Interviewer: The target is the acyl-coenzyme A thioesterase THEM4 from Actinomycetes: MFDYRTDDRTPEEIEREIEAAGGLAQSTRELIDAVIRSTVPDDELIAVRKEIDALTTRLRTSQLDGPYGIAVTPDAVAHNHGNSVVGLRNAIAPPLTMQRSSEGRAWADFTLGAAYEGPPGLVHGGVSALILDQVCGETAAAGGAPGMTGRLTLSYRRGTPLGDLHAEGRIVKVEGIKTYVEAHISDAEGPTVYAEGLFILPRWARELTDQPKPSTFE

The starting design is a 70-residue minibinder: GDEDKNILPDHIPNILEVKAQQALEAIKKELKKTGLSKKEQRKITRARTRKFIEKLFKAAKKFLEKLAKQ

The two are predicted to dock like this:
């Protein structure tokens, strides 16, 4: 039902899949943009639809029974390639390729094209919220203080133009199971949307260990 | 408590990754003290990390099932 799995493939096998699937997803993002922006005649749209239907049928000849879920390698690397912000296989994602520091900071440069329009020429405010929830969660994890979203507050200071954008976050403080994060999206002129996030480490994550906790890590 | 109230179960992959990484590093530290070969240490580390990851999966699935039933 929920698909959590271990990925025991070699790093080379995983890299090959990522390159192939990531490339396919990127071509699909290009196609989404083209569908929105094309002015070819209607007969060409009908013909292209038939070709896309054939590609979809071909991909479905072997598929997961459900969503991608989460795969974790024995080297403790998690893959959630179906994620709507960072998922390499998900053409709905921009995607964001997150950079991070152990000091509790995370950032990414990314591009939002026509598929993300809300007001004419501007990023849809809900898209900004989706991206900033992910950036805040990545920021908390970067500092070793991950959690589930308890609260997310958005401040829309001005319209975010479509195009090349930057997002970044930082941990403000950690109070026991609570991690407070600030983040923003900016364009070339500066920040456009701010977020404040509260992330909560759930009980199931606090109580599991492979062995008794060493005193040096208390 | 507050940890389960008014939350969205987003970011589970990040929680899994951080917890698995912490366990991996703790296991590596322990095995360095044993005098085992590097090859043996790597084999044992991967096996134990895998078992811990399975525990994390079980706990996360149980939490999500409980949340879905409410």
């Amino acid at each position: 039902m929920f698909d959590y799995r271990t990925d025991d493939r070699t790093p080379e096998e995983i890299e090959r899949e990522i390159e192939a699937a990531g490339g396919l997803a990127q071509s699909t993002r290009e196609l989404i943009d083209a569908v929105i922006r094309s002015t070819v005649p209607d007969d060409e749209l009908i013909a292209v639809r038939k070709e896309i239907d054939a590609l979809t049928t071909r991909l479905r000849t072997s598929q997961l029974d459900g969503p991608y879920g989460i795969a974790v390698t024995p080297d403790a690397v998690a893959h959630n390639h179906g994620n709507s912000v960072v998922g390499l296989r998900n053409a709905i994602a921009p995607p964001l390729t997150m950079q991070r520091s152990s000091e509790g900071r995370a950032w990414a440069d990314f591009t939002l094209g026509a598929a993300y329009e809300g007001p004419p020429g501007l990023v849809h405010g809900g898209v900004s919220a989706l991206i900033l929830d992910q950036v805040c969660g990545e920021t908390a994890a970067a500092g070793g203080a991950p959690g589930m979203t308890g609260r997310l507050t958005l401040s829309y200071r001005r319209g975010t133009p479509l195009g090349d954008l930057h997002a970044e976050g930082r941990i403000v403080k950690v109070e026991g199971i609570k991690t407070y994060v600030e983040a923003h999206i900016s364009d070339a002129e500066g920040p456009t949307v701010y977020a404040e996030g509260l992330f909560i480490l759930p009980r199931w994550a606090r109580e599991l260990t492979d062995q008794p906790k060493p005193s040096t890590f208390e | 408590g507050d940890e389960d109230k008014n939350i969205l179960p987003d970011h589970i992959p990040n929680i899994l990754e951080v917890k698995a990484q912490q366990a991996l590093e703790a296991i590596k530290k322990e095995l360095k003290k044993t005098g085992l070969s590097k090859k043996e240490q790597r084999k044992i580390t991967r096996a134990r990390t895998r078992k811990f990851i399975e525990k994390l999966f079980k706990a996360a699935k149980k939490f999500l099932e409980k949340l879905a039933k409410q």

Where does it sit?

Designer: Its opening loop lies along target Met148 and Thr149, its first helix spans target Ile70, Ala78 and Pro146, and its second meets target Tyr4 and Trp204. All structures here are models, and all binding outcomes are predictions drawn from them.

Interviewer: What does A60V do? Binder Ala60, in the second helix, touches target Tyr4 and Trp204.

Designer: Predicted affinity is about the same, so the parent sequence stays. Valine meets the same rings, with no evident benefit from its extra bulk in this candidate.

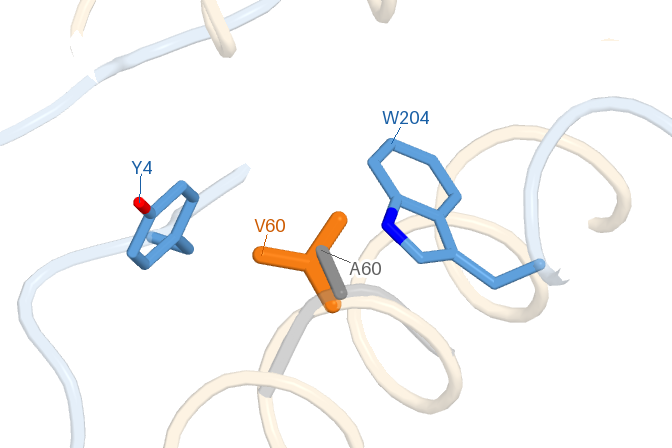
A60V is shown with the old side chain in gray, the new one in orange, and target Tyr4 and Trp204 in blue. Throughout, dashed lines are the polar contacts of just the one model drawn; some don't hold up in repeat predictions, and the text doesn't count them.

Interviewer: And P13A/L64E? Binder Pro13, in the first helix, rests against target Ile70 and Asn80, while binder Leu64, in the second, touches target Phe2 and Tyr4.

Designer: Predicted affinity is higher, and this becomes the parent sequence. Alanine keeps proline's contacts. Glutamate leaves target Phe2 and hydrogen-bonds to Tyr4, despite the like charge of nearby Asp3. Binder Asp4 also replaces Glu3 in engaging target Arg203 and Arg206. A more regular helix or the new hydrogen bond could help, but neither edit is tested alone.

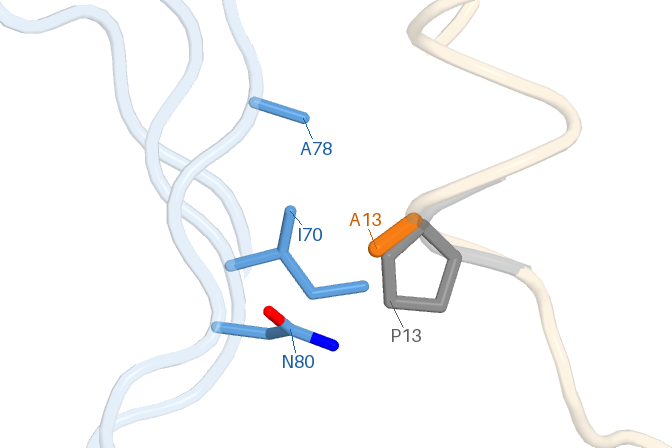
P13A is shown with target Ile70, Ala78 and Asn80.

Interviewer: What about K19E, where the first helix's lysine contacts target Leu201 and Ala205?

Designer: Predicted affinity hardly moves, and the edit is dropped. Glutamate keeps only the contact with target Ala205, and binder Asp4 loses its salt bridge to target Arg206. A positive charge seems unnecessary here.

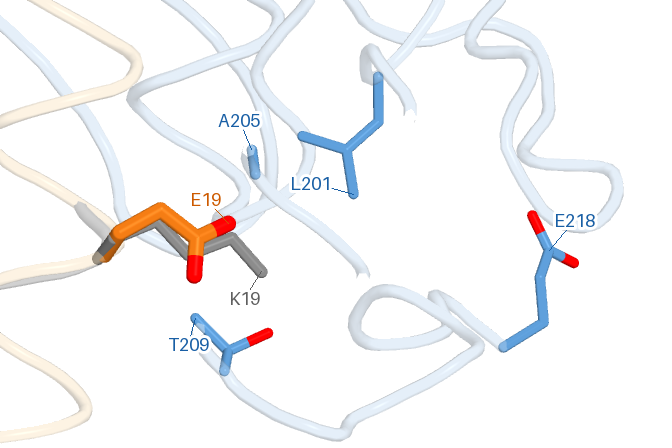
K19E is shown with target Leu201, Ala205, Thr209 and Glu218.

Interviewer: In the same helix, binder Ile15 nestles among target Pro146, Gly147, Met148, Pro202 and Trp204. How does I15E fare?

Designer: It has lower predicted affinity, so isoleucine stays. Glutamate reaches target Ala205 but loses Gly147 and Pro202. Burying a charge in this largely nonpolar pocket probably costs more than binder Glu3 recovers by regaining its salt bridges.

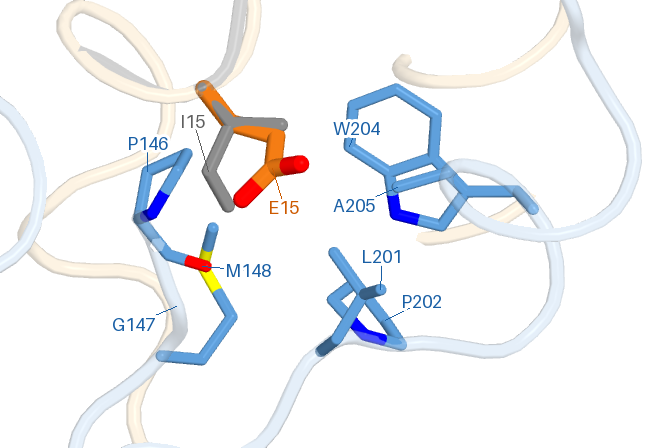
I15E is shown with target residues including Pro146, Met148, Pro202 and Trp204.

Interviewer: And A59V, where the second helix's alanine touches target Trp204 and Leu208?

Designer: Predicted affinity is level with the parent sequence, which stands. Valine finds the same partners, so alanine appears sufficient.

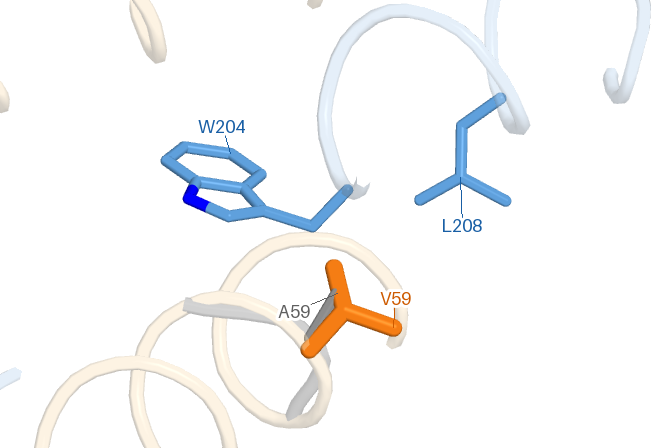
A59V is shown with target Trp204 and Leu208.

Interviewer: What does A60V do on the current parent sequence? The alanine still touches target Tyr4 and Trp204.

Designer: This time predicted affinity is higher, and the edit is carried forward. Valine again contacts both rings and may fill the space more snugly. Since it makes no difference in the starting design, its benefit seems to depend on P13A/L64E, though the contacts don't show why.

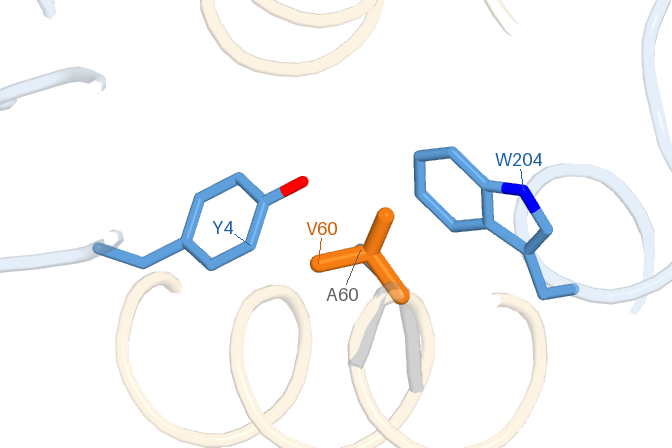
A60V is shown with target Tyr4 and Trp204.

Interviewer: Binder Glu30, in the first helix, only grazes target Pro214. What comes of E30R?

Designer: There is no real change in predicted affinity, and glutamate stays. Arginine finds no lasting partner, as might be expected at the interface's edge.

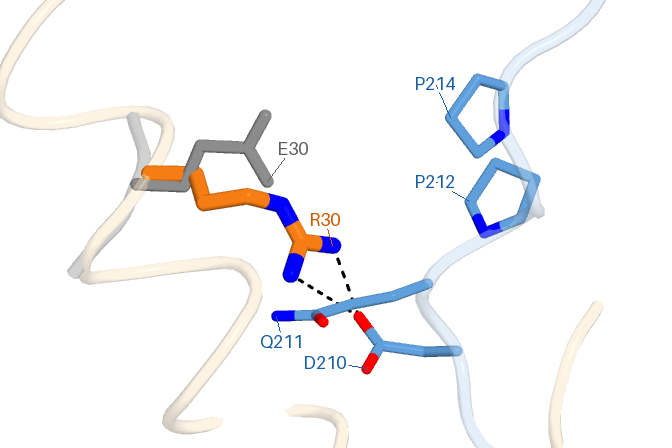
E30R is shown with target Asp210, Gln211, Pro212 and Pro214.

Interviewer: How about E17F? Binder Glu17, in the first helix, lies against target Ala78, hydrogen-bonds to its backbone and forms a salt bridge with target Arg100.

Designer: Predicted affinity is lower, so the candidate is set aside. Phenylalanine merely brushes target Ala76, Ala78 and Arg100. Its ring can supply neither polar interaction, which likely explains the drop.

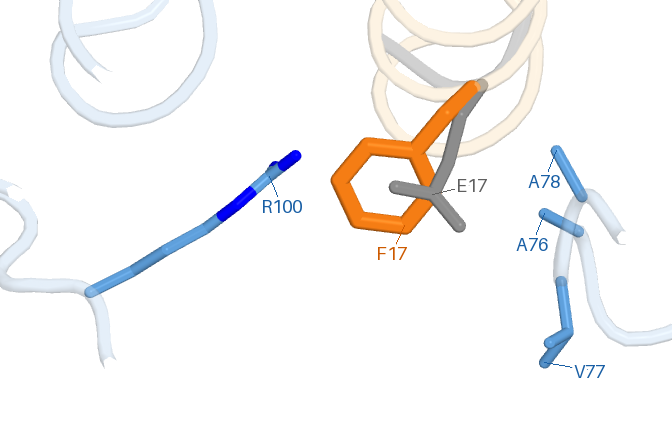
E17F is shown with target Ala76, Val77, Ala78 and Arg100.

Interviewer: And Q22N/R42K, one edit in each helix? Binder Gln22 skims target Gly144, and binder Arg42 skims target Asp75.

Designer: Together they leave predicted affinity much as it is, and neither is kept. Neither shorter side chain holds a steady contact, but there is probably little to lose.

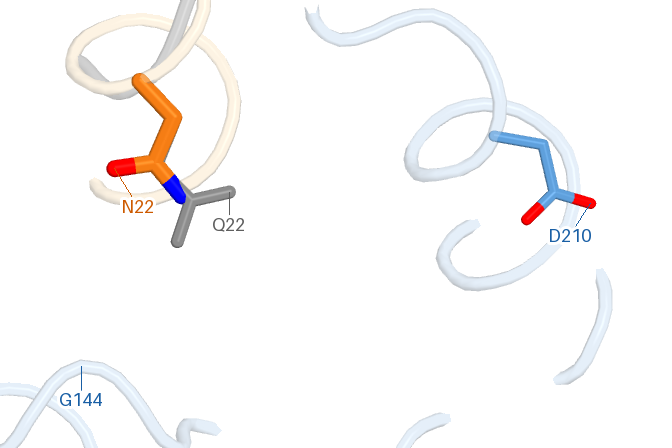
Q22N is shown with target Gly144 and Asp210.

Interviewer: What about E17I, replacing the glutamate that links to target Ala78 and Arg100?

Designer: The result is lower predicted affinity, and glutamate remains. Isoleucine touches target Ala78 without the hydrogen bond or salt bridge, and binder Gln21 loses its bond to the backbone of target Ala76. Both replacements suggest that nonpolar bulk cannot stand in for this carboxylate.

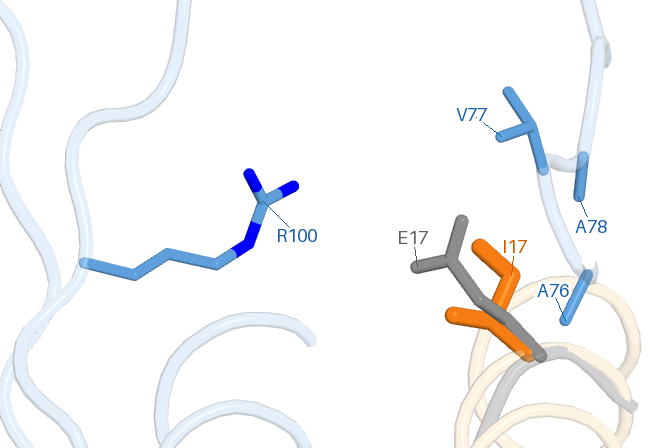
E17I is shown with target Ala76, Val77, Ala78 and Arg100.

Interviewer: In the opening loop, binder Leu8 shares a backbone hydrogen bond with target Thr149. What happens with L8A?

Designer: Predicted affinity holds steady, and the parent sequence is retained. Alanine makes the same bond, which requires no particular side chain and probably explains the tolerance.

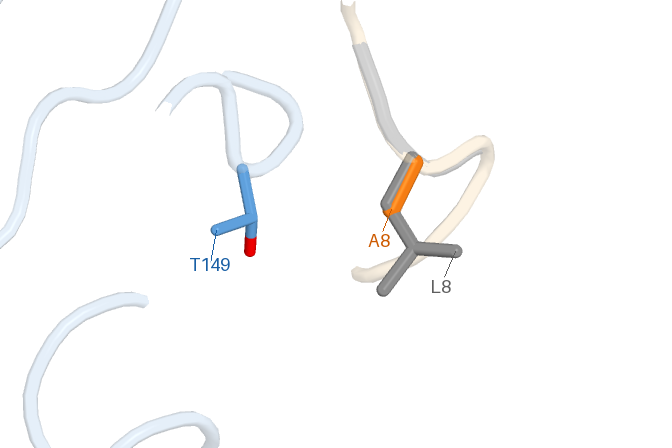
L8A is shown with target Thr149.

Interviewer: And N6A/T49W? Binder Asn6, in that loop, lightly touches target Thr149 and Gly150, while binder Thr49, in the second helix, just reaches target Pro74.

Designer: For this pair predicted affinity is lower, so both are discarded. Tryptophan spreads over target Val72, Thr73, Pro74 and Ala76, but alanine has no stable contact, and binder Asp10 loses its hydrogen bonds to target Thr149. A disturbed loop may outweigh the added packing, though either edit could be responsible.

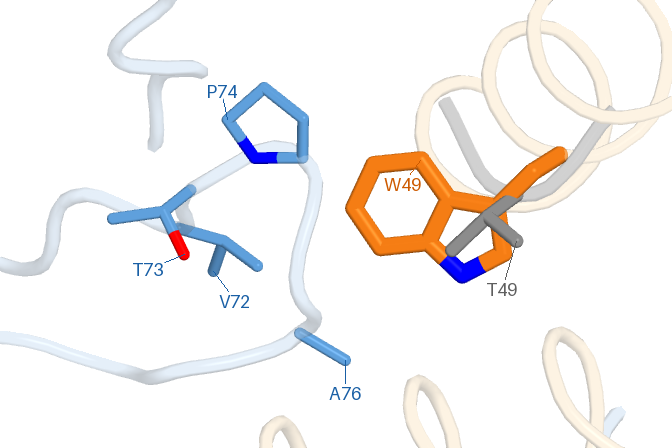
T49W is shown with target Val72, Thr73, Pro74 and Ala76.

Interviewer: Does G1S matter? The binder's terminal glycine makes glancing contact with target Arg203.

Designer: Predicted affinity is essentially unchanged, and glycine stays. Serine's contact is just as faint. Binder Glu3 gains a salt bridge to target Arg203, apparently worth little.

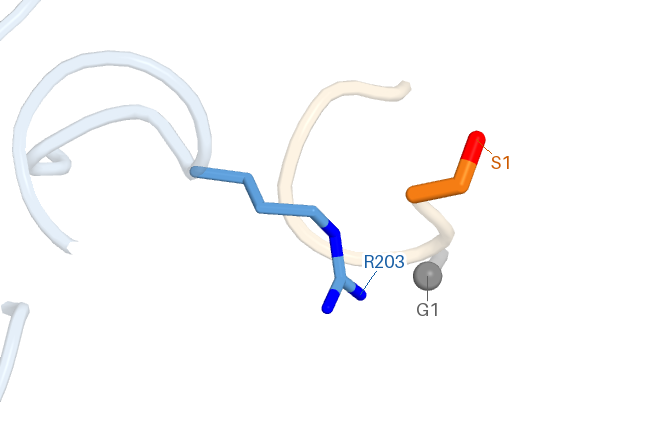
G1S is shown with target Arg203.

Interviewer: How does A59E fare, at the alanine beside target Trp204 and Leu208?

Designer: It gives similar predicted affinity and isn't adopted. Glutamate loses target Leu208 and scarcely meets Trp204. Given the valine result too, this position seems permissive, perhaps because a charge can turn toward water.

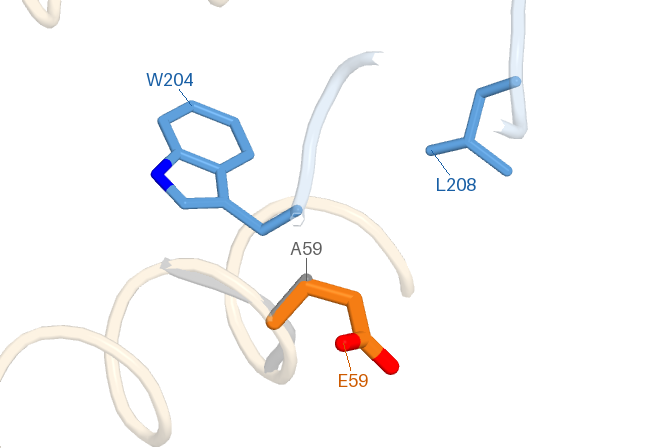
A59E is shown with target Trp204 and Leu208.

Interviewer: And E54N, where the second helix's glutamate grazes target Thr6?

Designer: Predicted affinity shows little difference, so the parent sequence stands. Asparagine grazes the same residue, suggesting a minor role for either side chain.

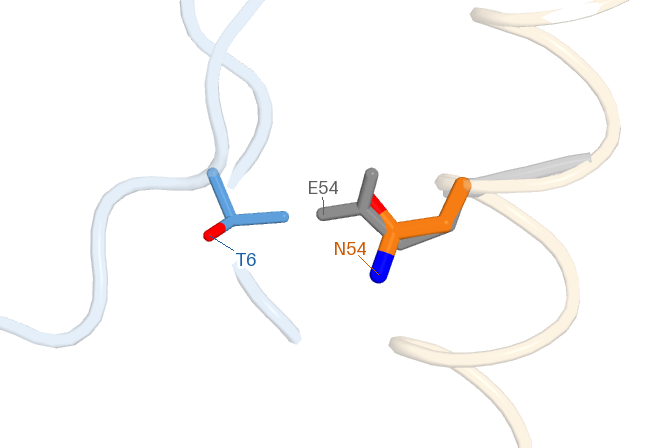
E54N is shown with target Thr6.

Interviewer: What about E30A/E64R? Binder Glu30 hardly reaches target Pro214, while binder Glu64 rests against target Tyr4 and hydrogen-bonds to it.

Designer: The candidate is comparable in predicted affinity and isn't kept. Alanine contacts target Pro212, Lys213, Pro214 and Phe217. Arginine preserves the interactions with target Tyr4 and adds a salt bridge to Asp3. The contacts don't explain why these additions bring no gain.

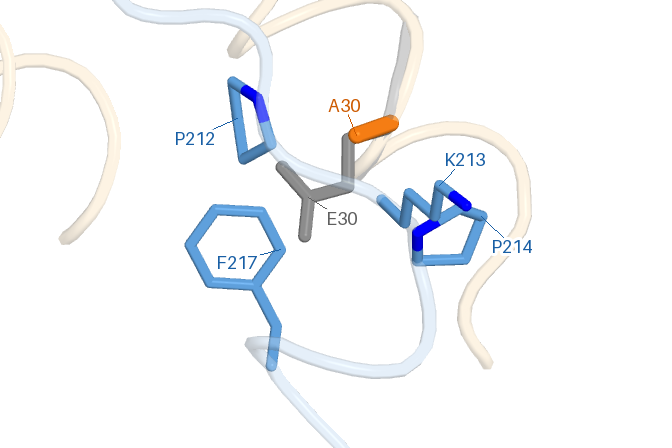
E30A is shown with target Pro212, Lys213, Pro214 and Phe217.

Interviewer: Binder Phe52, in the second helix, leans on target Leu208. What does F52T do?

Designer: It leaves predicted affinity about even, and phenylalanine stays. Threonine makes no persistent contact, but binder Lys19 now meets target Leu208 and binder Ile12 meets target Trp204, which may compensate.

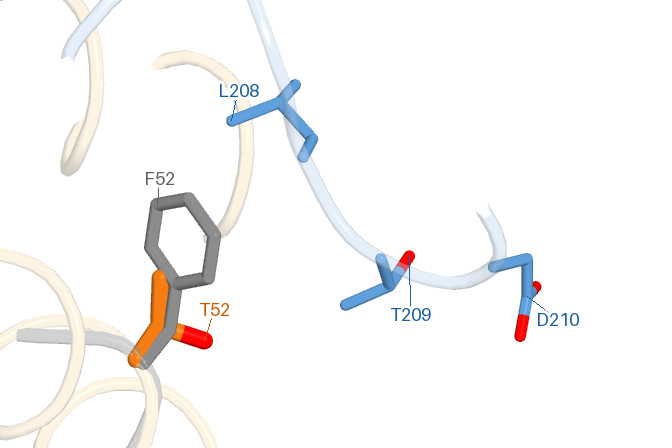
F52T is shown with target Leu208, Thr209 and Asp210.

Interviewer: Which design is best overall?

Designer: The one carrying P13A/A60V/L64E, with far higher predicted affinity than the start: GDEDKNILPDHIANILEVKAQQALEAIKKELKKTGLSKKEQRKITRARTRKFIEKLFKAVKKFEEKLAKQ

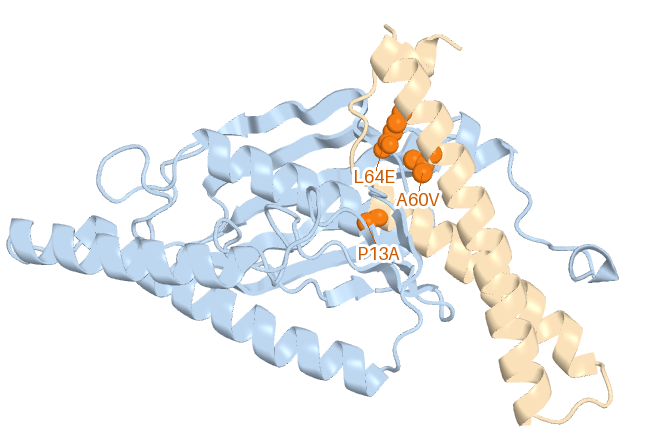
The whole final complex is shown with the target in pale blue, the binder in pale orange and the side chains of P13A/A60V/L64E as orange spheres.

Interviewer: So what does this target want from a binder?

Designer: The predictions favor a nonpolar side chain at binder position 15, in the pocket by target Met148 and Trp204, and glutamate at 17, reaching target Arg100 and the Ala78 backbone. They favor valine at 60, against target Tyr4 and Trp204, once binder Ala13 and Glu64 are present. Position 64 may not need a negative charge, since arginine also bonds to target Tyr4 and is tolerated alongside E30A.

They argue against burying a carboxylate at 15, making 17 hydrophobic and, less certainly, disturbing the loop's hydrogen bonds to target Thr149. Binder positions 8, 19, 52 and 59 accept the replacements tried, and extra contacts at the rim do not by themselves raise predicted affinity.